The target is a DUF3617 family protein from Pseudomonadota. Its binding site is a largely hydrophobic face of beta strands, bordered by a short helix, loops and the C-terminal tail.

Target sequence: MLVLLSGGGSEAAGQPSAGAAPDAIQPGRWKVESTLEDGQRQTAYMCVLPEQAASGSFLRGEIAEGCTIERDEVAGGRIDLALRCASEGGGAMTSRMTGSYTATSYRTENAVDLGAGAPMKANVAGTYASATCQDDDFRLTAD

Starting nanobody: EVQLVESGGGLVQAGGSLRLSCVASGITVKFPIAAWYRQPPGNERDWVATIIFVATFYADSVKGRFTVSRDNAKNTLYLQMNSLEPEDTATYYCWDVSRDIWGQGTLVTVSS

Predicted structure:
Amino acid sequence: MLVLLSGGGSEAAGQPSAGAAPDAIQPGRWKVESTLEDGQRQTAYMCVLPEQAASGSFLRGEIAEGCTIERDEVAGGRIDLALRCASEGGGAMTSRMTGSYTATSYRTENAVDLGAGAPMKANVAGTYASATCQDDDFRLTAD
Amino acid sequence: EVQLVESGGGLVQAGGSLRLSCVASGITVKFPIAAWYRQPPGNERDWVATIIFVATFYADSVKGRFTVSRDNAKNTLYLQMNSLEPEDTATYYCWDVSRDIWGQGTLVTVSS
């Protein structure tokens, strides 16, 4: 359901990590690159709002009634999100996102299972690009 | 109430291309988790492609030929279909997985 991938920037790059890593990533425009198992690569840009960066919600967004969150741990520089979605119309999906983040970067391993065979996998890297978002950047909420 | 509307279907010769659109109305929230499915005549609905934020996944039968993408400013999900084959003939549906909402479908017919 939620952003699984790297939709979110994550929190902390260039921030000190002594003791506890900050839970806030840099708000702004993030470059997100995904690489699938077959080598196919795609790039997109995401806009992380200050509220999302401060709350750690940049990866979660809203959860629709067709999805259940099974794990939701995005804190302390770690990412572990899992969700399951099913539809009366016949669609089904489970997904897992694990990885790490800093104020200006994150990396996740992602697996999606559509109920018919091995999970499909992708690696995603997000890097902070600038303080200003563009109109066509992806956003997790309607802010 | 949120509604999804697919468009862009039609008749095309084998080897051709089409771009399908799925527009969400009634909201400004983009498609964080969305999928395309297709239902060939007389068959069950089959998965085609999924987009989860920036990651895209494709059925083996369409890899390299189809590309799913998103235009956040227009609240629109796209399916670019290249090198179409008669076996791609189907009604194509978009599914907003996050909201569990389906569109009404758009028919694609690929002739030899």

Every structure and outcome here is a computer prediction, untested by experiment. Numbering runs sequentially along each chain, and residues are the nanobody's unless marked as the target's. Each round mutates the template, the best design so far.

Round 1 is K30N/T56R. In CDR1, K30 grazes target R139; in CDR2, T56 hydrogen-bonds to target Q42. Is the predicted binding stronger, weaker or unchanged?

Result: Stronger, and both mutations enter the template. N30 hydrogen-bonds to the backbone of target R139, while R56 holds target Q42 through its own backbone. Removing a positive charge beside an arginine may help, but either mutation could be responsible.

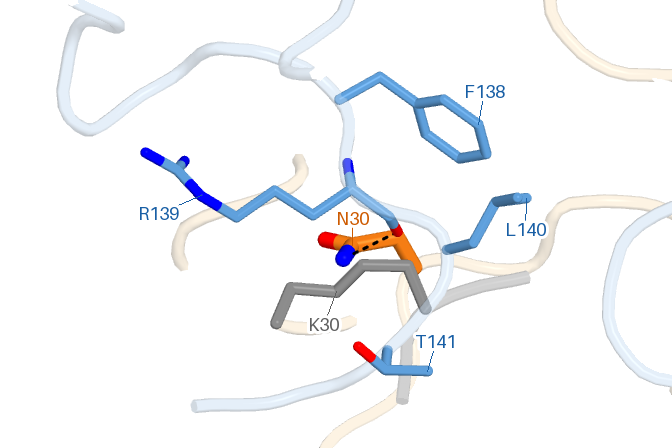
K30N beside target R139 and L140, with the old side chain gray, the new one orange and target residues blue. In every panel, a dashed line is a polar contact in that particular model; some don't hold up in repeat predictions, and the text doesn't count them.

Round 2 is A55T, at a CDR2 alanine that only brushes target S34 and Q42. Should we expect better, worse or similar binding?

Result: Far better in the prediction, so T55 is carried forward. It packs against and hydrogen-bonds to target S34, and the pose shifts. Threonine probably suits this strand because it offers the serine a hydroxyl partner with little added bulk.

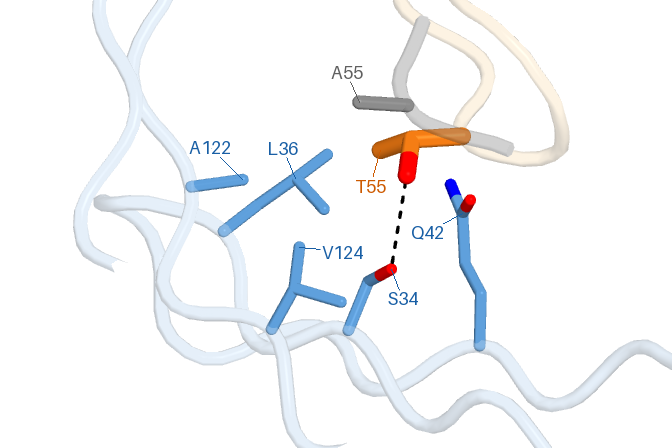
A55T with target S34, L36 and Q42.

Round 3, F53Q, replaces a CDR2 ring lying against target L59 and F138. Does it improve the modelled fit?

Result: No, predicted binding is about unchanged. Q53 keeps target F138 and hydrogen-bonds to the backbone of target F58, perhaps offsetting the lost hydrophobic contact.

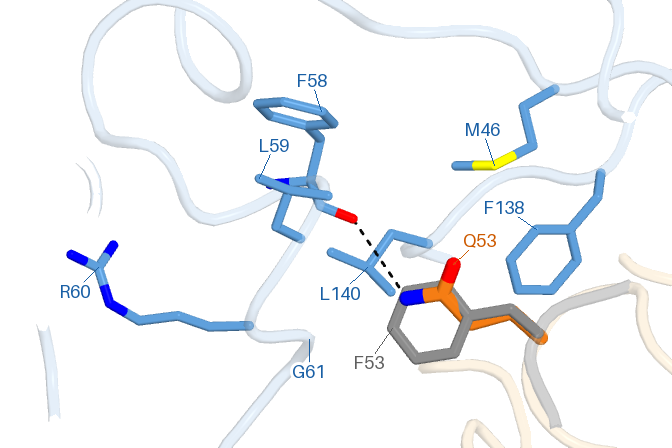
F53Q among target F58, L59 and F138.

Round 4 is P32S/V54I/S98K/R99E. P32 touches target L140, and V54 meets target V32, A44 and F138. In CDR3, S98 skims target A64 and C67, and R99 forms a salt bridge with target E62. Is the prediction a stronger binder, a weaker one or no change?

Result: Essentially no change. In a shifted pose, E99 disengages, but K98 takes over the salt bridge, S32 bonds to target E62 and I54 adds target M46. Relocating the positive charge may be an even trade.

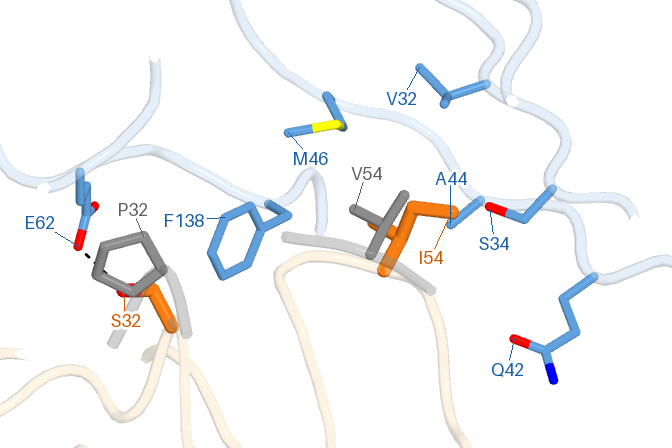
V54I and P32S with target V32, M46, E62 and F138.

Round 5 is T28E/N30F/P32S/D100I. The three CDR1 residues lie along the target's tail, R139 to A142, and D100 bonds to the backbone of target E88. Is modelled binding better, worse or the same?

Result: Far worse. The nanobody adopts a different pose, with F30 on target L36 and Q40, S32 bonded to target S34 and Q42, and E28 and I100 lacking steady partners. Losing the hold on the tail may be the cause.

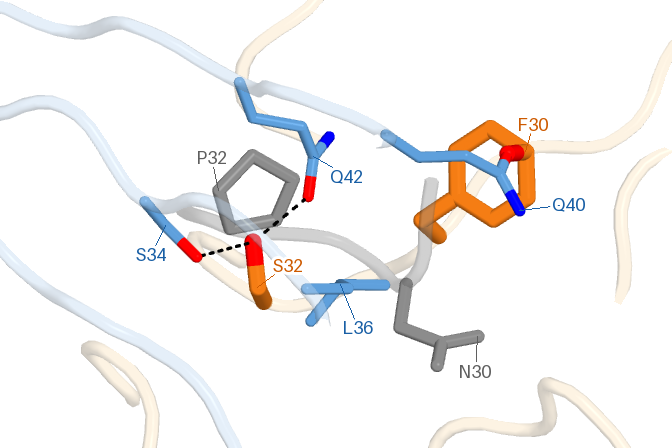
N30F and P32S near target S34, L36, Q40 and Q42, with the old binder laid onto the new pose.

Round 6, F53A/F57A, removes two CDR2 rings: F53 against target L59 and F138, and F57 across target L36, M120, K121 and A122. Does the modelled interface improve?

Result: No, predicted binding worsens. The pose shifts, leaving A53 on target M46 and F138 and A57 on target M120 alone. Less hydrophobic surface is probably buried, though we cannot blame either alanine separately.

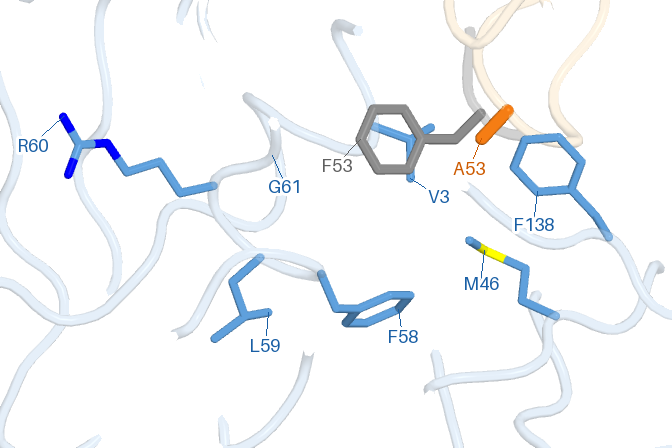
F53A among target M46, L59 and F138.

Round 7 is R56S, where the arginine's backbone bonds to target Q42. Would you predict stronger, weaker or unchanged binding?

Result: About unchanged. Serine keeps the bond, which suggests that the long side chain is dispensable.

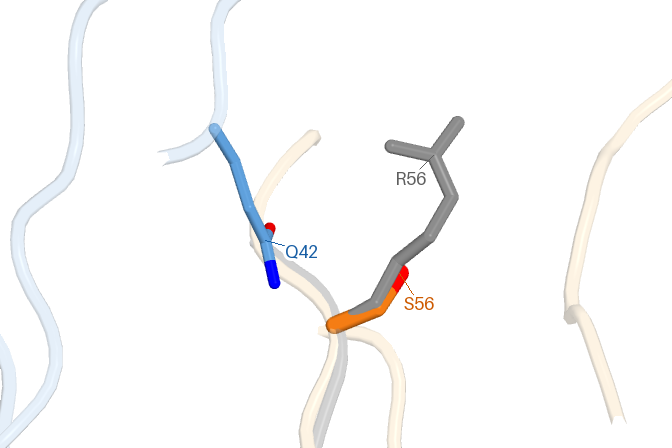
R56S beside target Q42.

Round 8 is V29T/N30E/T50A/V54R. V29 and N30 lie by the target's tail, T50 touches target L114 and M120, and V54 sits among target V32, A44 and F138. How does predicted binding compare with the template's?

Result: It is far worse, and the nanobody cannot be placed reliably. Forcing arginine into a hydrophobic patch is a plausible cause, but there are no dependable contacts to confirm it.

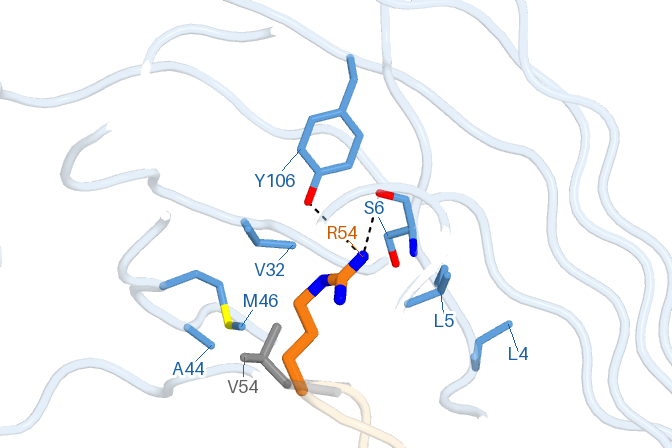
V54R with target V32, A44 and M46.

Round 9 is N30Q/I33L. N30 bonds to the backbone of target R139, and I33 just reaches target M93. Do the modelled surfaces fit better?

Result: No, predicted binding stays level. Q30 gives up the bond to rest on target L140 and T141, while L33 packs against target M93, possibly compensating.

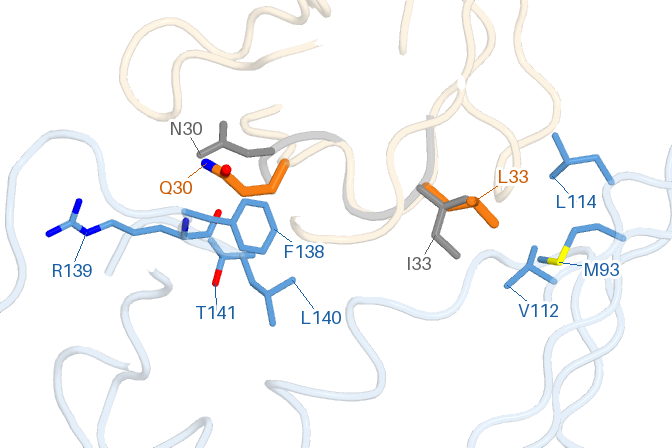
N30Q and I33L with target M93, R139, L140 and T141.

Round 10 is V97T/S98G, in CDR3. V97 rests on target M93 and L114, and S98 grazes target A64 and C67. Is computed binding stronger, weaker or unchanged?

Result: Roughly unchanged. T97 retains target M93, and G98 still makes only glancing contact, so neither original side chain seems essential.

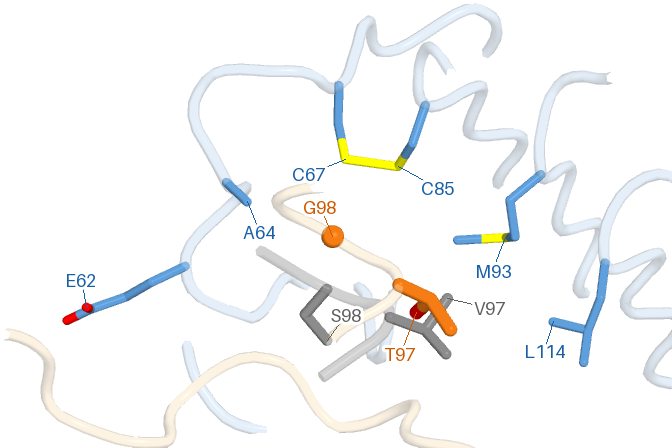
V97T and S98G near target A64, C67, M93 and L114.

Round 11 is V29Y/I33Q/T55L/F57R. V29 brushes the target's tail and I33 target M93; T55 bonds to target S34, and F57 covers the patch around target M120. Is predicted binding better, worse or the same?

Result: Far worse, with no trustworthy pose. Leucine cannot make threonine's hydrogen bond, a likely cost, although any of the four mutations could contribute.

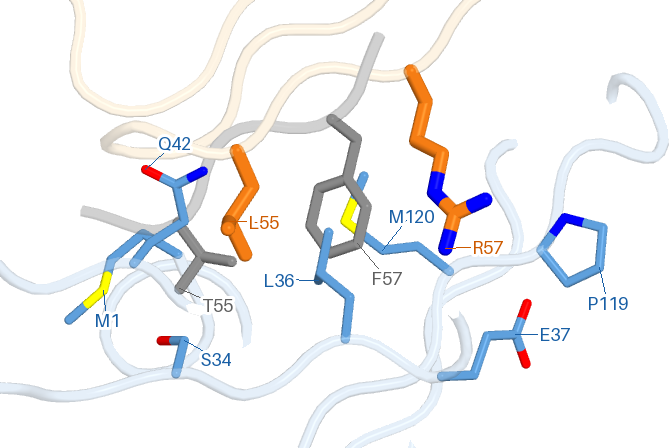
T55L and F57R with target S34, L36 and M120.

Round 12 is F53L/V54G. Both residues touch target F138; F53 also meets target L59, and V54 target V32 and A44. Does modelled complementarity improve?

Result: No, predicted binding worsens. The pose shifts, and L53 keeps the ring's partners while G54 hardly reaches the target. Lost valine packing or a floppier loop could explain it.

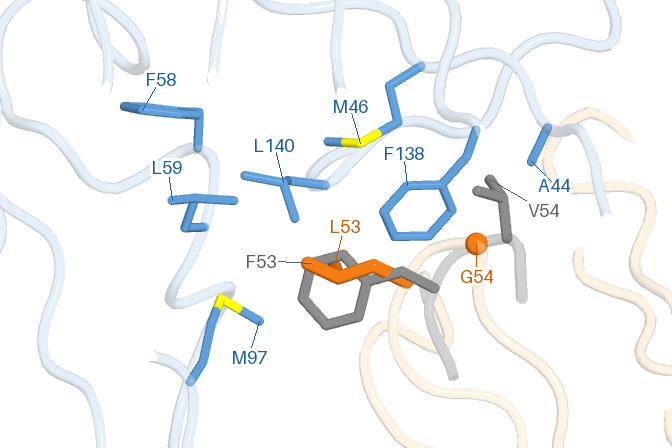
F53L and V54G among target A44, L59 and F138.

Round 13 is V29T/P32D/F53V/V97I. V29 skims the target's tail, P32 touches target L140, F53 target L59 and F138, and V97 target M93 and L114. Do you expect a stronger binder, a weaker one or no change?

Result: A stronger predicted binder, and all four mutations join the template. In a shifted pose, D32 and the N30 backbone hydrogen-bond to target T141, which T29 merely brushes. V53 nestles among target M46, L59, R60, F138 and L140, and I97 moves to target C85. A closer hold on the tail is a likely reason, though no mutation is isolated.

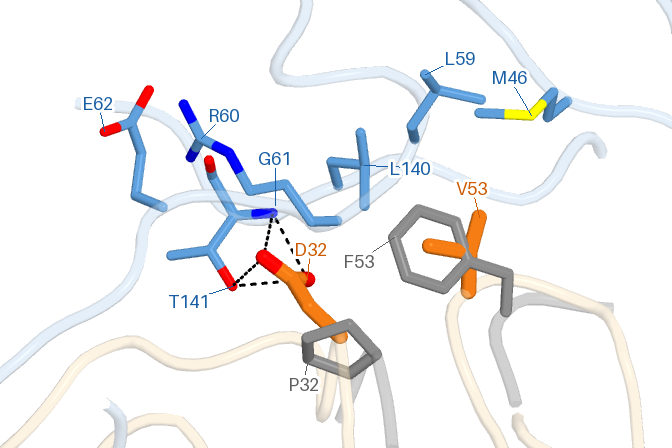
F53V and P32D with target M46, L59, L140 and T141.

Round 14 is F31V/R56E. F31 grazes target T141, while R56 lies against target Q42 and bonds to it through the backbone. Is modelled binding better, worse or the same?

Result: Far worse. E56 keeps the bond, but V31 has no steady partner, the pose shifts and N30 loses bonds to the tail. Perhaps F31 supports the shape of CDR1, or the new negative charge is unwelcome.

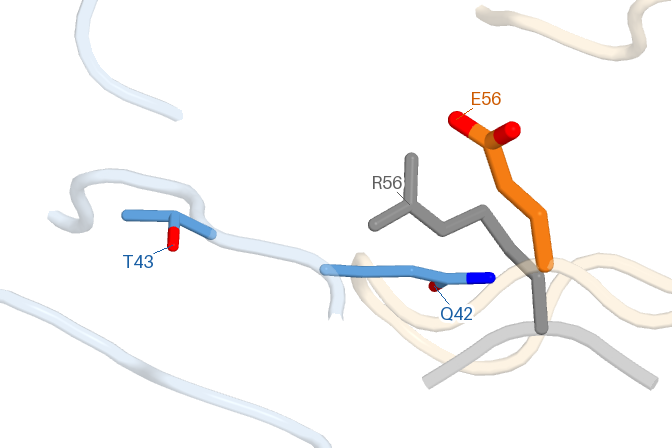
R56E beside target Q42 and T43.

Round 15, F57E, changes a ring now resting on target V112, M120 and A122. Does it improve the computed fit?

Result: No, predicted binding is about the same. E57 retains only target M120, and the contacts do not explain why this costs so little.

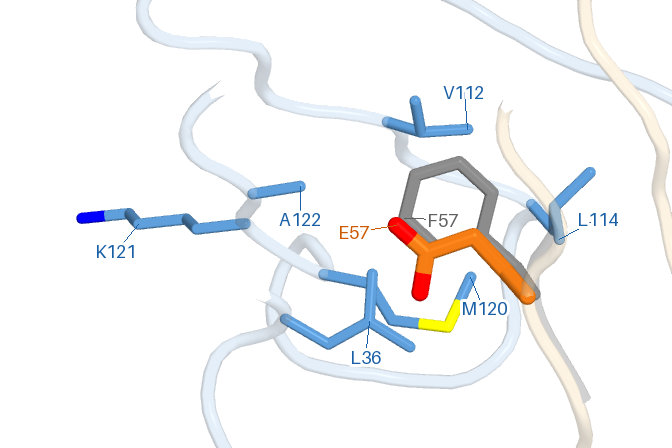
F57E with target V112, M120 and A122.

Round 16 is T50G/V54A. T50 touches target L114, and V54 target V32, A44 and F138. Is predicted binding stronger, weaker or unchanged?

Result: About unchanged. G50 scarcely reaches target L114, and A54 keeps only target V32. A new bond from framework Y37 to the backbone of target L114 may compensate.

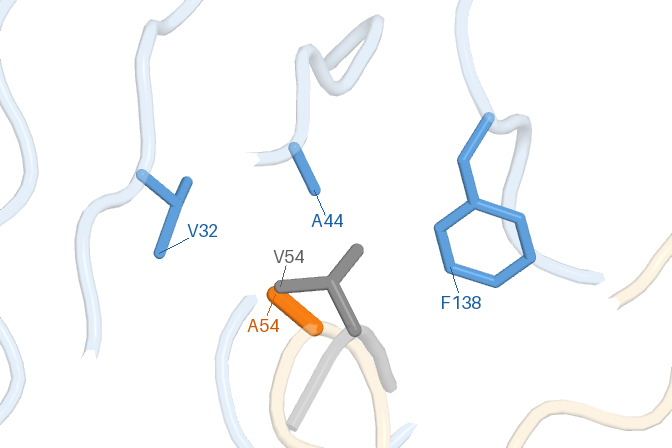
V54A among target V32, A44 and F138.

Round 17 is T28E/I52L/V53T/W95H. T28 brushes target T141, I52 meets target M93 and V112, V53 sits between the target's helix and tail, and W95 covers target S87, G91 and A92. Should modelled binding be better, worse or similar?

Result: Similar. E28 and L52 make only light contact, T53 keeps target R60 and L140, and H95 keeps target G91. New contacts from I97 to target M93 and from D100 to target E88 may offset the thinner packing.

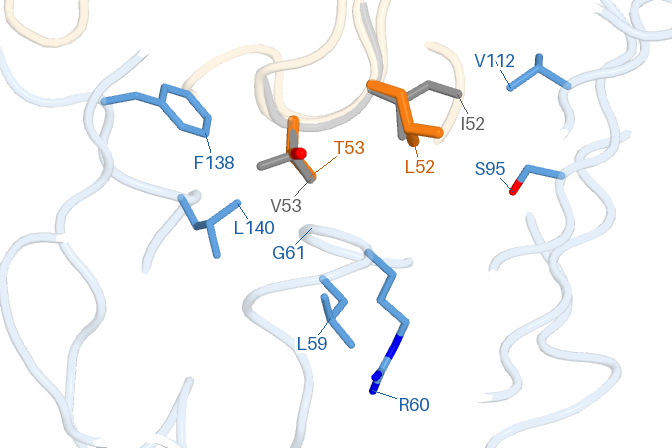
V53T and I52L near target R60, S95, V112 and L140.

Round 18 is F57L, again replacing the ring on target V112, M120 and A122. Does leucine improve the modelled interface?

Result: No, predicted binding barely changes. L57 touches only target V112. As with glutamate, the ring appears dispensable in this template.

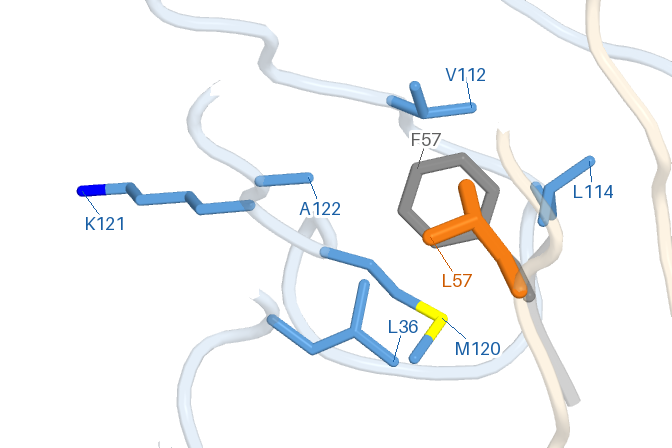
F57L with target V112, M120 and A122.

The best design is therefore that of round 13, carrying V29T/K30N/P32D/F53V/A55T/T56R/V97I. It is predicted to bind far better than the start, with a confidently modelled interface.

Final sequence: EVQLVESGGGLVQAGGSLRLSCVASGITTNFDIAAWYRQPPGNERDWVATIIVVTRFYADSVKGRFTVSRDNAKNTLYLQMNSLEPEDTATYYCWDISRDIWGQGTLVTVSS

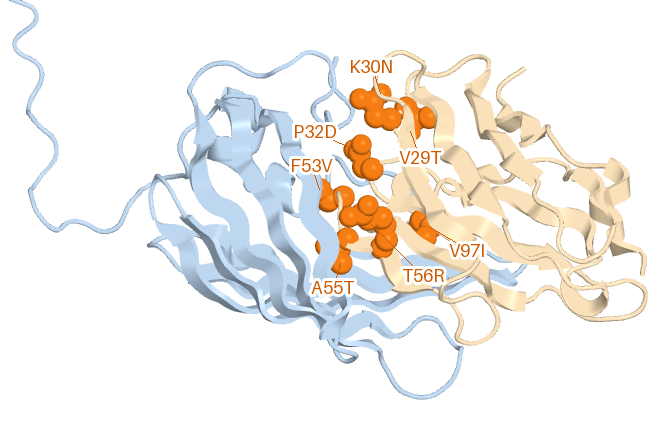
The whole final complex, with the target pale blue, the binder pale orange and side chains that differ from the start as orange spheres.

So what does this target want? The predictions most clearly favor threonine at binder position 55, hydrogen-bonded to target S34. They also favor short polar side chains, N30 and D32, bonding to the target's tail, and compact hydrophobic ones at 53 and 54 around target F138, although that evidence comes mostly from combined mutations. Framework W47 and W102, never mutated, supply further packing. Position 56 bonds through its backbone and accepts serine, while 57 tolerates leucine or glutamate.

The predictions disfavor combinations that put glycine or arginine at 54, put leucine at 55, cut both 53 and 57 to alanine, pair F31V with R56E, or otherwise pull CDR1 from the tail. Overall, they favor a CDR2 fitted closely to the target's strands and a CDR1 hydrogen-bonded along its tail.